Antibody Fv variants against ribosomal protein bL21 of Thermotoga maritima

The site on large ribosomal subunit protein bL21 from Thermotoga maritima posed a problem of mixed charge. It was built almost entirely of strands, with lysines and glutamates lying close together among tyrosines and aliphatic residues. On such a surface, a charged side chain that complements one neighbor can repel the next.

The target sequence was: MLYAIVETAGRQYRVEEGKILYTEKQKDYSPGDEIVFDRVVFVRKDGEVLVGKPYVEGAKVVGKVLEHAKARKVKTVKYRPRKNSKVEKGHRQWYTAIKIEKIEL

The starting Fv was: VH: QVQLVQSGAEVKKPGASVKVSCKASGYTFTDYSMHWVRQAPGQGLEWMGRIIPPFGVTKYAPRLQDRVTMTRDTSTSTVYMELSSLRSEDTAVYYCARSGLSKLAYWGQGTTVTVSS VL: DVVMTQSPLSLPVTLGQPASISCKSSQSLLGRTGINYLNWFQQRPGQSPRRLIYEASTRDSGVPDRFSGSGSGTDFTLKISRVEAEDVGVYYCMQDLQTPFTFGQGTRLEIK

Predicted complex (target, then binder):
């Protein structure tokens, strides 16, 4: 088993080759673009582990942007203090779907 | 182990629609995109499009985009491909295929769709 | 669209002899990161396609080492070092650099 943990925009993500990673929107990238994550904090390859200090030197993760998408709405319940009523408000977060192409060591 | 099991053969008249299903098992459904590829008798392979399951976001081949619709049901780990306004030229075997380390790593058994008057 | 051109379209081979299939793309399949977005598939008679090679040269799990892929950019080759009876079928290259993904016309491998 090969997987890594990458750090981007203050968050850590587990990645595996061939799987789709869902991050916060990568606004500087378009569908079809390659993206490189070079802040790799951890790699596991079969029984072996590489731990970053703070990052594993020479490691990088190559991905390919598939799409930017909005997540489904999150319902928020609000009450009006002077009325006995309920207001539901939805909001959506943008995500970027990235196919992980290669974990390089 | 990864398995993709498709719905059974269909016979349709011109102008009708067909909806083929592909049930996935042996992996986390939302980790991979699902693609549809078709093969007319004695012909090569034609990529039709793909769907990204968690958001239902699709990309279709331009030749088909006006007639093809792909959907998914995450609760049953199933994707669907619907092709409308069928023509005799749509007679083909329709495959679902999952992405992987590269695209199209695992394939369903195929669904024969015959369009005849 | 990226046009994929295979040659030969028909490839009769004697058992135990090598086979070579060419695939050419109308534009480079080499990404900025050094990945070639080129795949090879085998389709045996009456079966679904099976992936053999991805990233131009990486053999898929369970694929015999007599299959090898090479090439970069626009010119790619699939080689079978010693053809066996079970290798009969049609071989396709496919690019996955950009949508729509496109296949070559196929090469039918037959035993003489």
């Amino acid at each position: 088993m090969l997987y890594a943990i990458v750090e981007t925009a203050g968050r850590q993500y587990r990645v595996e080759e061939g799987k789709i990673l869902y991050t916060e929107k990568q606004k500087d990238y378009s569908p079809g673009d390659e993206i490189v994550f070079d802040r790799v904090v951890f790699v596991r390859k079969d029984g072996e582990v590489l731990v970053g200090k703070p990052y594993v030197e020479g490691a990088k993760v190559v991905g390919k942007v598939l799409e930017h998408a909005k997540a489904r709405k999150v319902k928020t319940v609000k009450y009006r203090p002077r009325k006995n009523s309920k207001v539901e408000k939805g909001h959506r977060q943008w995500y970027t779907a990235i196919k992980i192409e290669k974990i390089e060591l | 182990q990864v398995q993709l099991v498709q719905s059974g053969a269909e016979v349709k008249k011109p102008g009708a629609s067909v909806k083929v299903s592909c049930k996935a098992s042996g992996y986390t459904f939302t980790d991979y995109s699902m693609h549809w590829v078709r093969q007319a008798p004695g012909q090569g392979l034609e990529w039709m499009g793909r769907i990204i399951p968690p958001f239902g976001v699709t990309k279709y081949a331009p030749r088909l985009q006006d007639r093809v619709t792909m959907t998914r049901d995450t609760s049953t780990s199933t994707v669907y491909m619907e092709l409308s306004s069928l023509r005799s030229e749509d007679t083909a075997v329709y495959y679902c295929a999952r992405s992987g380390l590269s695209k199209l790593a695992y394939w369903g058994q195929g669904t024969t769709v015959t369009v005849s008057s | 669209d990226v046009v994929m051109t295979q040659s030969p379209l028909s490839l009769p081979v004697t058992l135990g002899q090598p086979a070579s299939i060419s695939c050419k793309s109308s534009q480079s399949l080499l990404g900025r990161t050094g990945i070639n977005y080129l795949n090879w598939f085998q389709q045996r008679p009456g079966q679904s396609p099976r992936r053999l090679i991805y990233e131009a040269s990486t053999r898929d799990s369970g694929v015999p080492d007599r299959f090898s892929g090479s090439g970069s950019g626009t010119d790619f080759t699939l080689k079978i070092s010693r053809v066996e009876a079970e290798d009969v079928g049609v071989y396709y290259c496919m690019q996955d650099l950009q949508t729509p993904f496109t296949f070559g016309q196929g090469t039918r491998l037959e035993i003489k």

All structures were computed, and every statement about binding is a prediction based on the score of a modeled interface, with nothing measured. Residues were numbered sequentially along each chain, without an antibody numbering scheme, and binder residues are marked VH or VL. Each edit was made on the current lead, initially the starting Fv, and compared with it.

Round 1. VH L101->P, in CDR-H3, was predicted to destabilize the complex greatly. The leucine had rested against target E17, whereas the proline variant could not be placed reliably. Proline restricts the backbone and lacks an amide hydrogen, so it may have distorted the loop as well as removing the leucine contact.

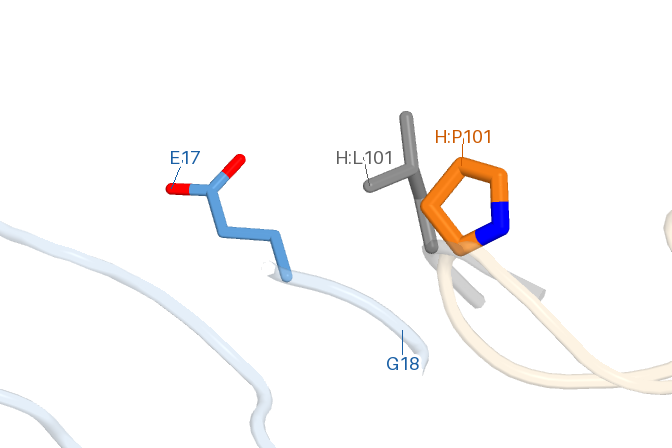
VH L101->P is overlaid on the earlier pose near target E17 and G18, with the old side chain in gray, the new one in orange and target residues in blue. In every panel, a dashed line is a polar contact in that particular model; some don't hold up in repeat predictions, and the text doesn't count them.

Round 2. VH Y32->F, in CDR-H1, left predicted binding about the same. Phenylalanine lay against target G18 and K19 just as tyrosine had, which suggested that the hydroxyl contributed little. The current lead kept its tyrosine.

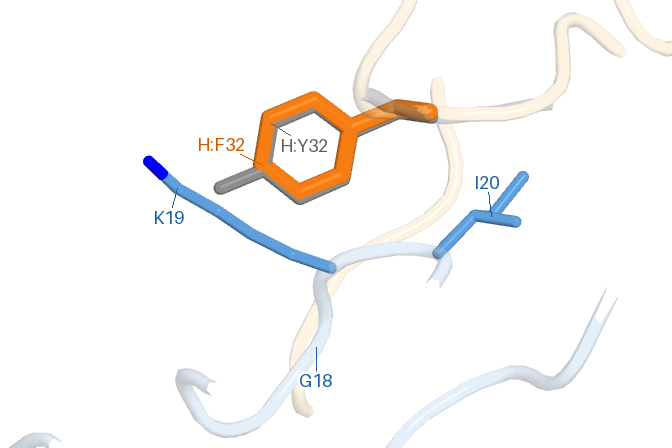
VH Y32->F is shown with target G18, K19 and I20.

Round 3. With VH D31->I, in CDR-H1, the Fv was far less likely to bind, by the model. The aspartate had packed against target K19 and formed a salt bridge with it, while its backbone hydrogen-bonded to that of target I20. No dependable pose emerged for the variant. Isoleucine cannot pair with a lysine's charge, making loss of the salt bridge a plausible cause.

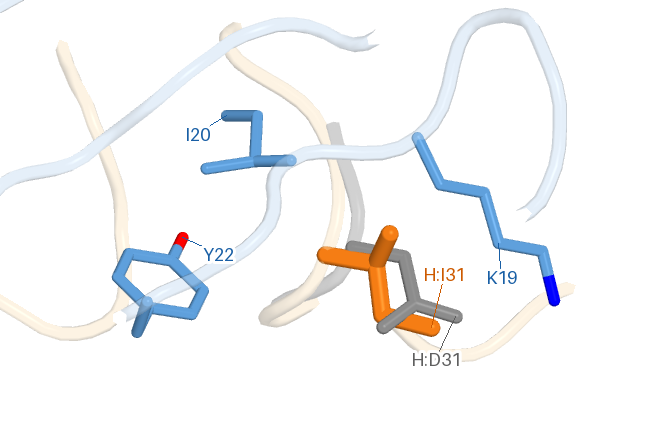
VH D31->I is overlaid on the earlier pose beside target K19, I20 and Y22.

Round 4. VH Y32->G was far inferior by the score. The edit removed the ring that had covered target G18 and K19, and the model no longer settled on a binding mode. Since phenylalanine had been tolerated, the loss of ring packing probably mattered, perhaps along with the added flexibility of glycine.

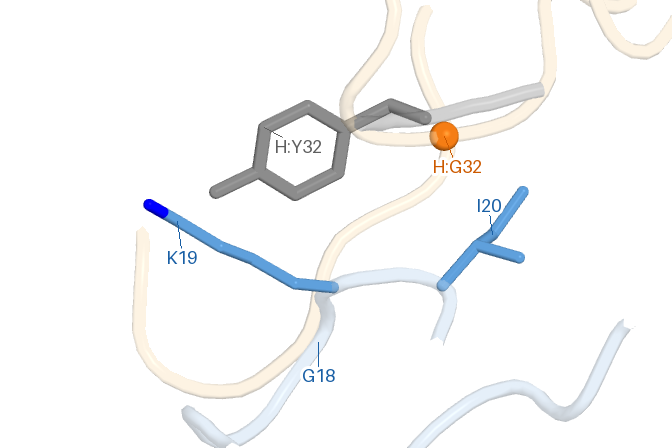
VH Y32->G is superimposed on the earlier pose with target G18, K19 and I20.

Round 5. VH P54->M, in CDR-H2, was predicted to boost binding. Proline had contacted target Y22, and methionine kept that contact while also reaching target V74. Its longer, flexible, nonpolar side chain probably fitted this aromatic and aliphatic patch more fully. The variant became the current lead.

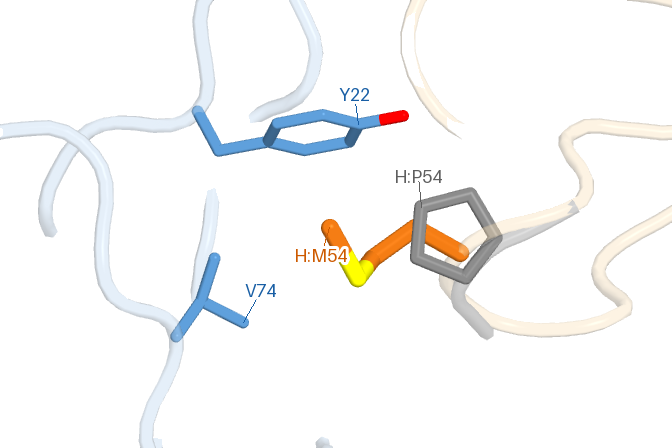
VH P54->M is shown with target Y22 and V74.

Round 6. VL R32->Q, in CDR-L1, was predicted to diminish binding sharply. The arginine had hydrogen-bonded to target E34 through its backbone, and the variant's placement was uncertain. Glutamine could in principle make the same bond, so that contact alone did not explain the result. Loss of positive charge near the glutamate may have contributed.

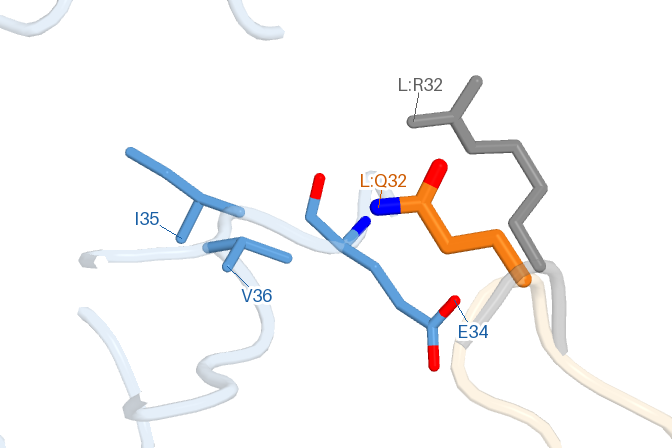
VL R32->Q is overlaid on the earlier pose near target E34, I35 and V36.

Round 7. VL Y37->H, in CDR-L1, made binding much less likely, by the model. The tyrosine had hydrogen-bonded to target E34 and lain against target E34, K64 and E101. The histidine variant yielded no trustworthy pose, and its smaller ring was presumably unable to span the same residues.

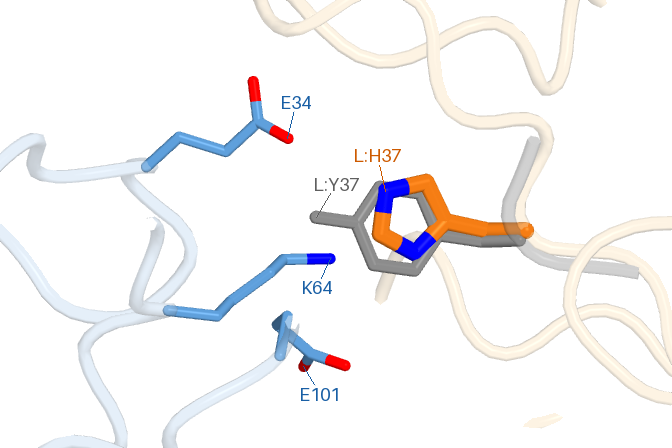
VL Y37->H is superimposed on the earlier pose with target E34, K64 and E101.

Round 8. VH Y32->S was predicted to destabilize the complex severely. A small polar side chain replaced the ring that had rested on target G18 and K19, and the Fv could not be positioned with confidence. Together with the glycine and phenylalanine variants, this suggested that the position needed the bulk of a ring and that a hydroxyl was no substitute.

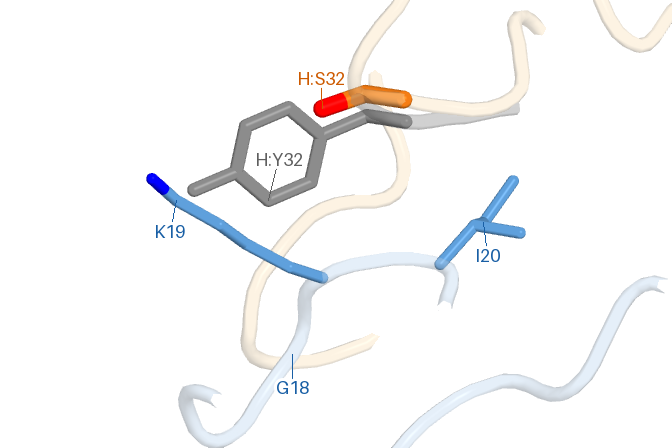
VH Y32->S is overlaid on the earlier pose beside target G18, K19 and I20.

Round 9. By the score, VL T33->D in CDR-L1 was far inferior. Threonine had hydrogen-bonded to target E34 through both backbone and side chain, and had packed against target E34 and V62. Aspartate instead set a negative charge beside that glutamate, and the likely repulsion seemed to unsettle other contacts. VL R32 lost its bond to target E34, VL I35 left target V62, and VH R50 lost its bond to the backbone of target L66.

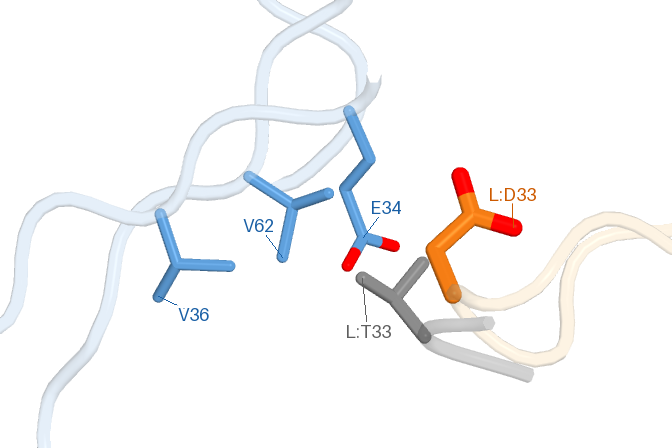
VL T33->D is shown with target E34, V36 and V62.

Round 10. VH S99->D, in CDR-H3, was predicted to stabilize the complex. Serine had made no consistent contact with the target, whereas aspartate lay against target K99 and formed a salt bridge with it. Giving this lysine an acidic partner was the likely source of the gain. The edit joined VH M54 in the current lead.

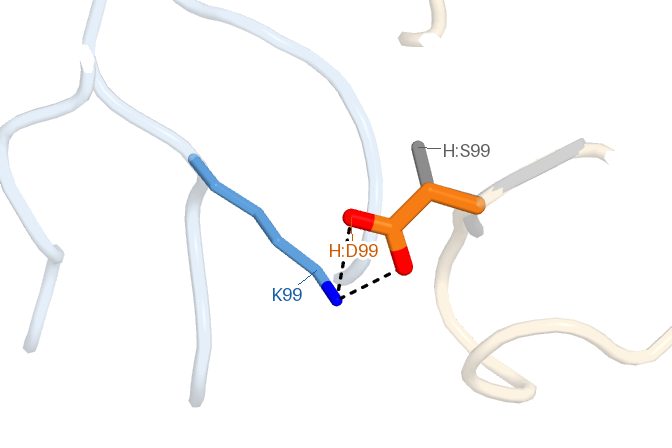
VH S99->D is shown with target K99.

Round 11. VL T33->D, now made on the lead carrying VH D99, was again predicted to diminish binding greatly. This time the backbone bond to target E34 survived, but the threonine's side-chain bond and packing gave way to two neighboring negative charges. VL R32 and VL Y37 lost hydrogen bonds to target E34, and VL I35 lost contact with target V62. An acid thus appeared unsuitable here in either background.

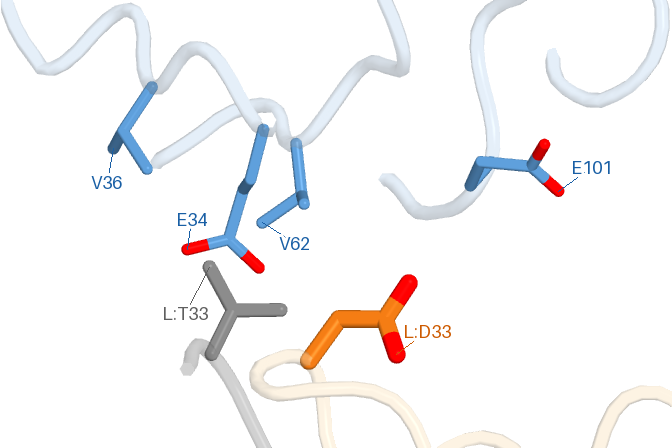
VL T33->D is shown with target E34, V36, V62 and E101.

Round 12. VL Y37->H, repeated on this same lead, was inferior by the score. Histidine only grazed target E101 and reproduced neither the tyrosine's hydrogen bond to target E34 nor its broad packing. VL I35 also left target V62. VL E55 lost its salt bridge to target K102, although it escaped the like charge of target E101. These changes supported the inference that histidine was too short for the position.

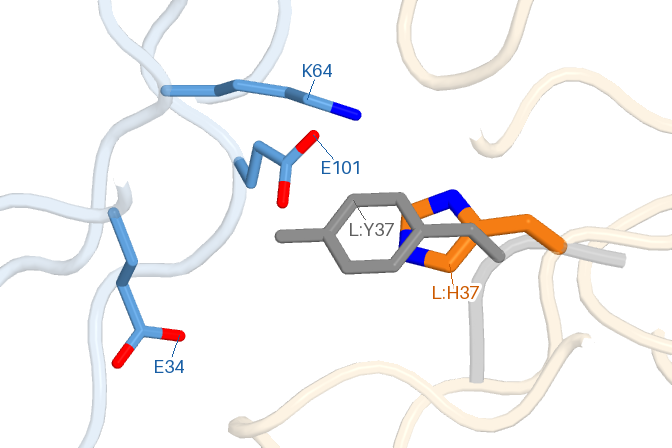
VL Y37->H is shown with target E34, K64 and E101.

Round 13. VH R50->L, in CDR-H2, left the Fv far less likely to bind, by the model. Arginine had packed against target E67, formed a salt bridge with it and hydrogen-bonded to the backbone of target L66. Leucine made no lasting contact, the pose shifted, and VL I35 parted from target V62. Both the reach and the charge of arginine probably helped to hold the Fv in place.

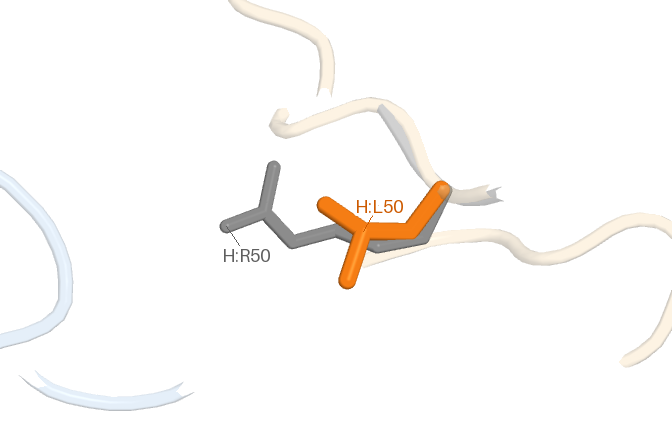
VH R50->L is shown with the earlier binder overlaid on the new pose and no target residue close enough to be drawn.

Round 14. VH K59->Q, in CDR-H2, was predicted to diminish binding. The lysine had only brushed target E67, while glutamine contacted target K53 in a different pose of the Fv. So slight an original contact did not readily explain the change, although longer-range attraction to the glutamate may have helped to orient the binder.

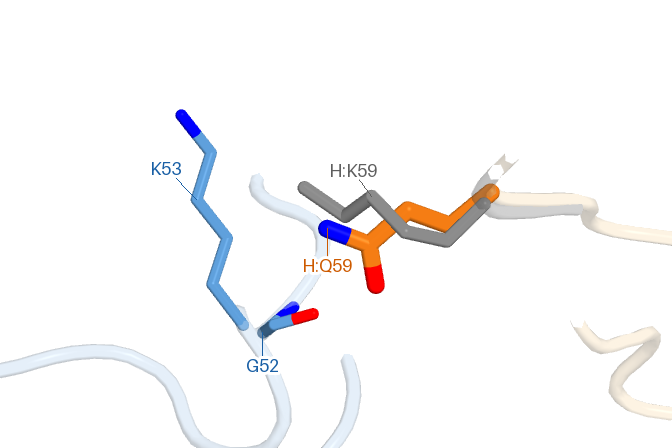
VH K59->Q is shown near target G52 and K53, with the earlier binder overlaid on the new pose.

Round 15. VH K103->S, in CDR-H3, was superior by the score. The lysine had formed a salt bridge with target E101 but had also sat close to the positive charge of target K99, which serine touched only lightly. VH S102 gained a backbone hydrogen bond to target K99, VL I35 moved from target V62 to target E101, and VL Y37 ceased to pack against that glutamate. Relief of repulsion and the new bond apparently outweighed the lost salt bridge. The edit was carried into the current lead.

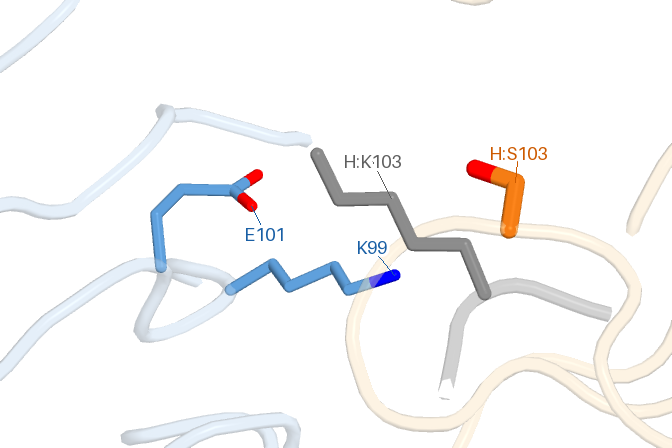
VH K103->S is shown with target K99 and E101.

Round 16. VH G100->I, in CDR-H3, was predicted to destabilize the complex. The glycine backbone had hydrogen-bonded to target K99, whereas isoleucine found no stable partner. VH L101 gained contact with target G18, VL I35 returned from target E101 to target V62, and VH I52 lost contact with target A97. The branched side chain may have disfavored the loop shape that presented the backbone to the lysine.

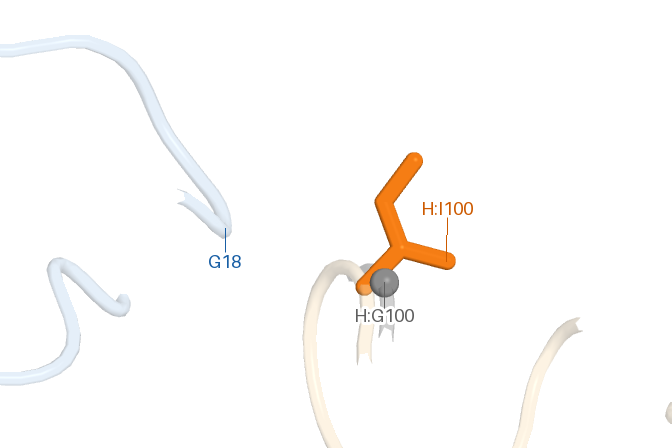
VH G100->I is shown with target G18.

The best design overall was the lead from round 15, which combined VH P54->M, VH S99->D and VH K103->S. It was far superior to the starting Fv by the score, and its interface was modeled with confidence.

Its sequence was: VH: QVQLVQSGAEVKKPGASVKVSCKASGYTFTDYSMHWVRQAPGQGLEWMGRIIPMFGVTKYAPRLQDRVTMTRDTSTSTVYMELSSLRSEDTAVYYCARDGLSSLAYWGQGTTVTVSS VL: DVVMTQSPLSLPVTLGQPASISCKSSQSLLGRTGINYLNWFQQRPGQSPRRLIYEASTRDSGVPDRFSGSGSGTDFTLKISRVEAEDVGVYYCMQDLQTPFTFGQGTRLEIK

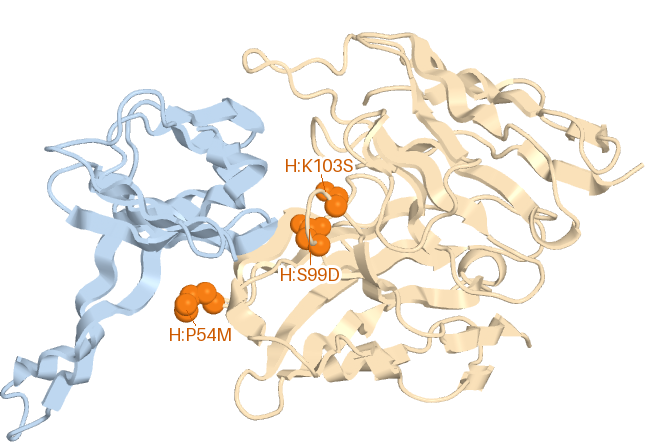
The whole final complex is shown with the target in pale blue, the binder in pale orange and the side chains that differ from the start as orange spheres.

Taken together, the predictions favored a binder that matched each target charge without crowding a like charge nearby. Acids at VH 31 and VH 99 paired with target K19 and K99, and arginine at VH 50 reached target E67. In CDR-H3, the model preferred glycine at VH 100, leucine over proline at VH 101, and a small neutral residue at VH 103. Around target E34, it favored the hydrogen-bonding set of VL R32, VL T33 and VL Y37. Lysine was also preferred at VH 59, for less clear reasons.

For packing, the predictions favored an aromatic ring at VH 32, either tyrosine or phenylalanine, and methionine at VH 54, which in the final model contacted target Y22 but no longer target V74. VH I52 and VH F55 also lay against target Y22, and the backbones of VL D96 and VL L97 bonded to target K64, although these positions were not varied. The changes to avoid, by the model, were an acid beside target E34, shorter side chains in place of the tyrosines at VH 32 and VL 37, nonpolar replacements for the charges at VH 31 and VH 50, and added bulk at VH 100.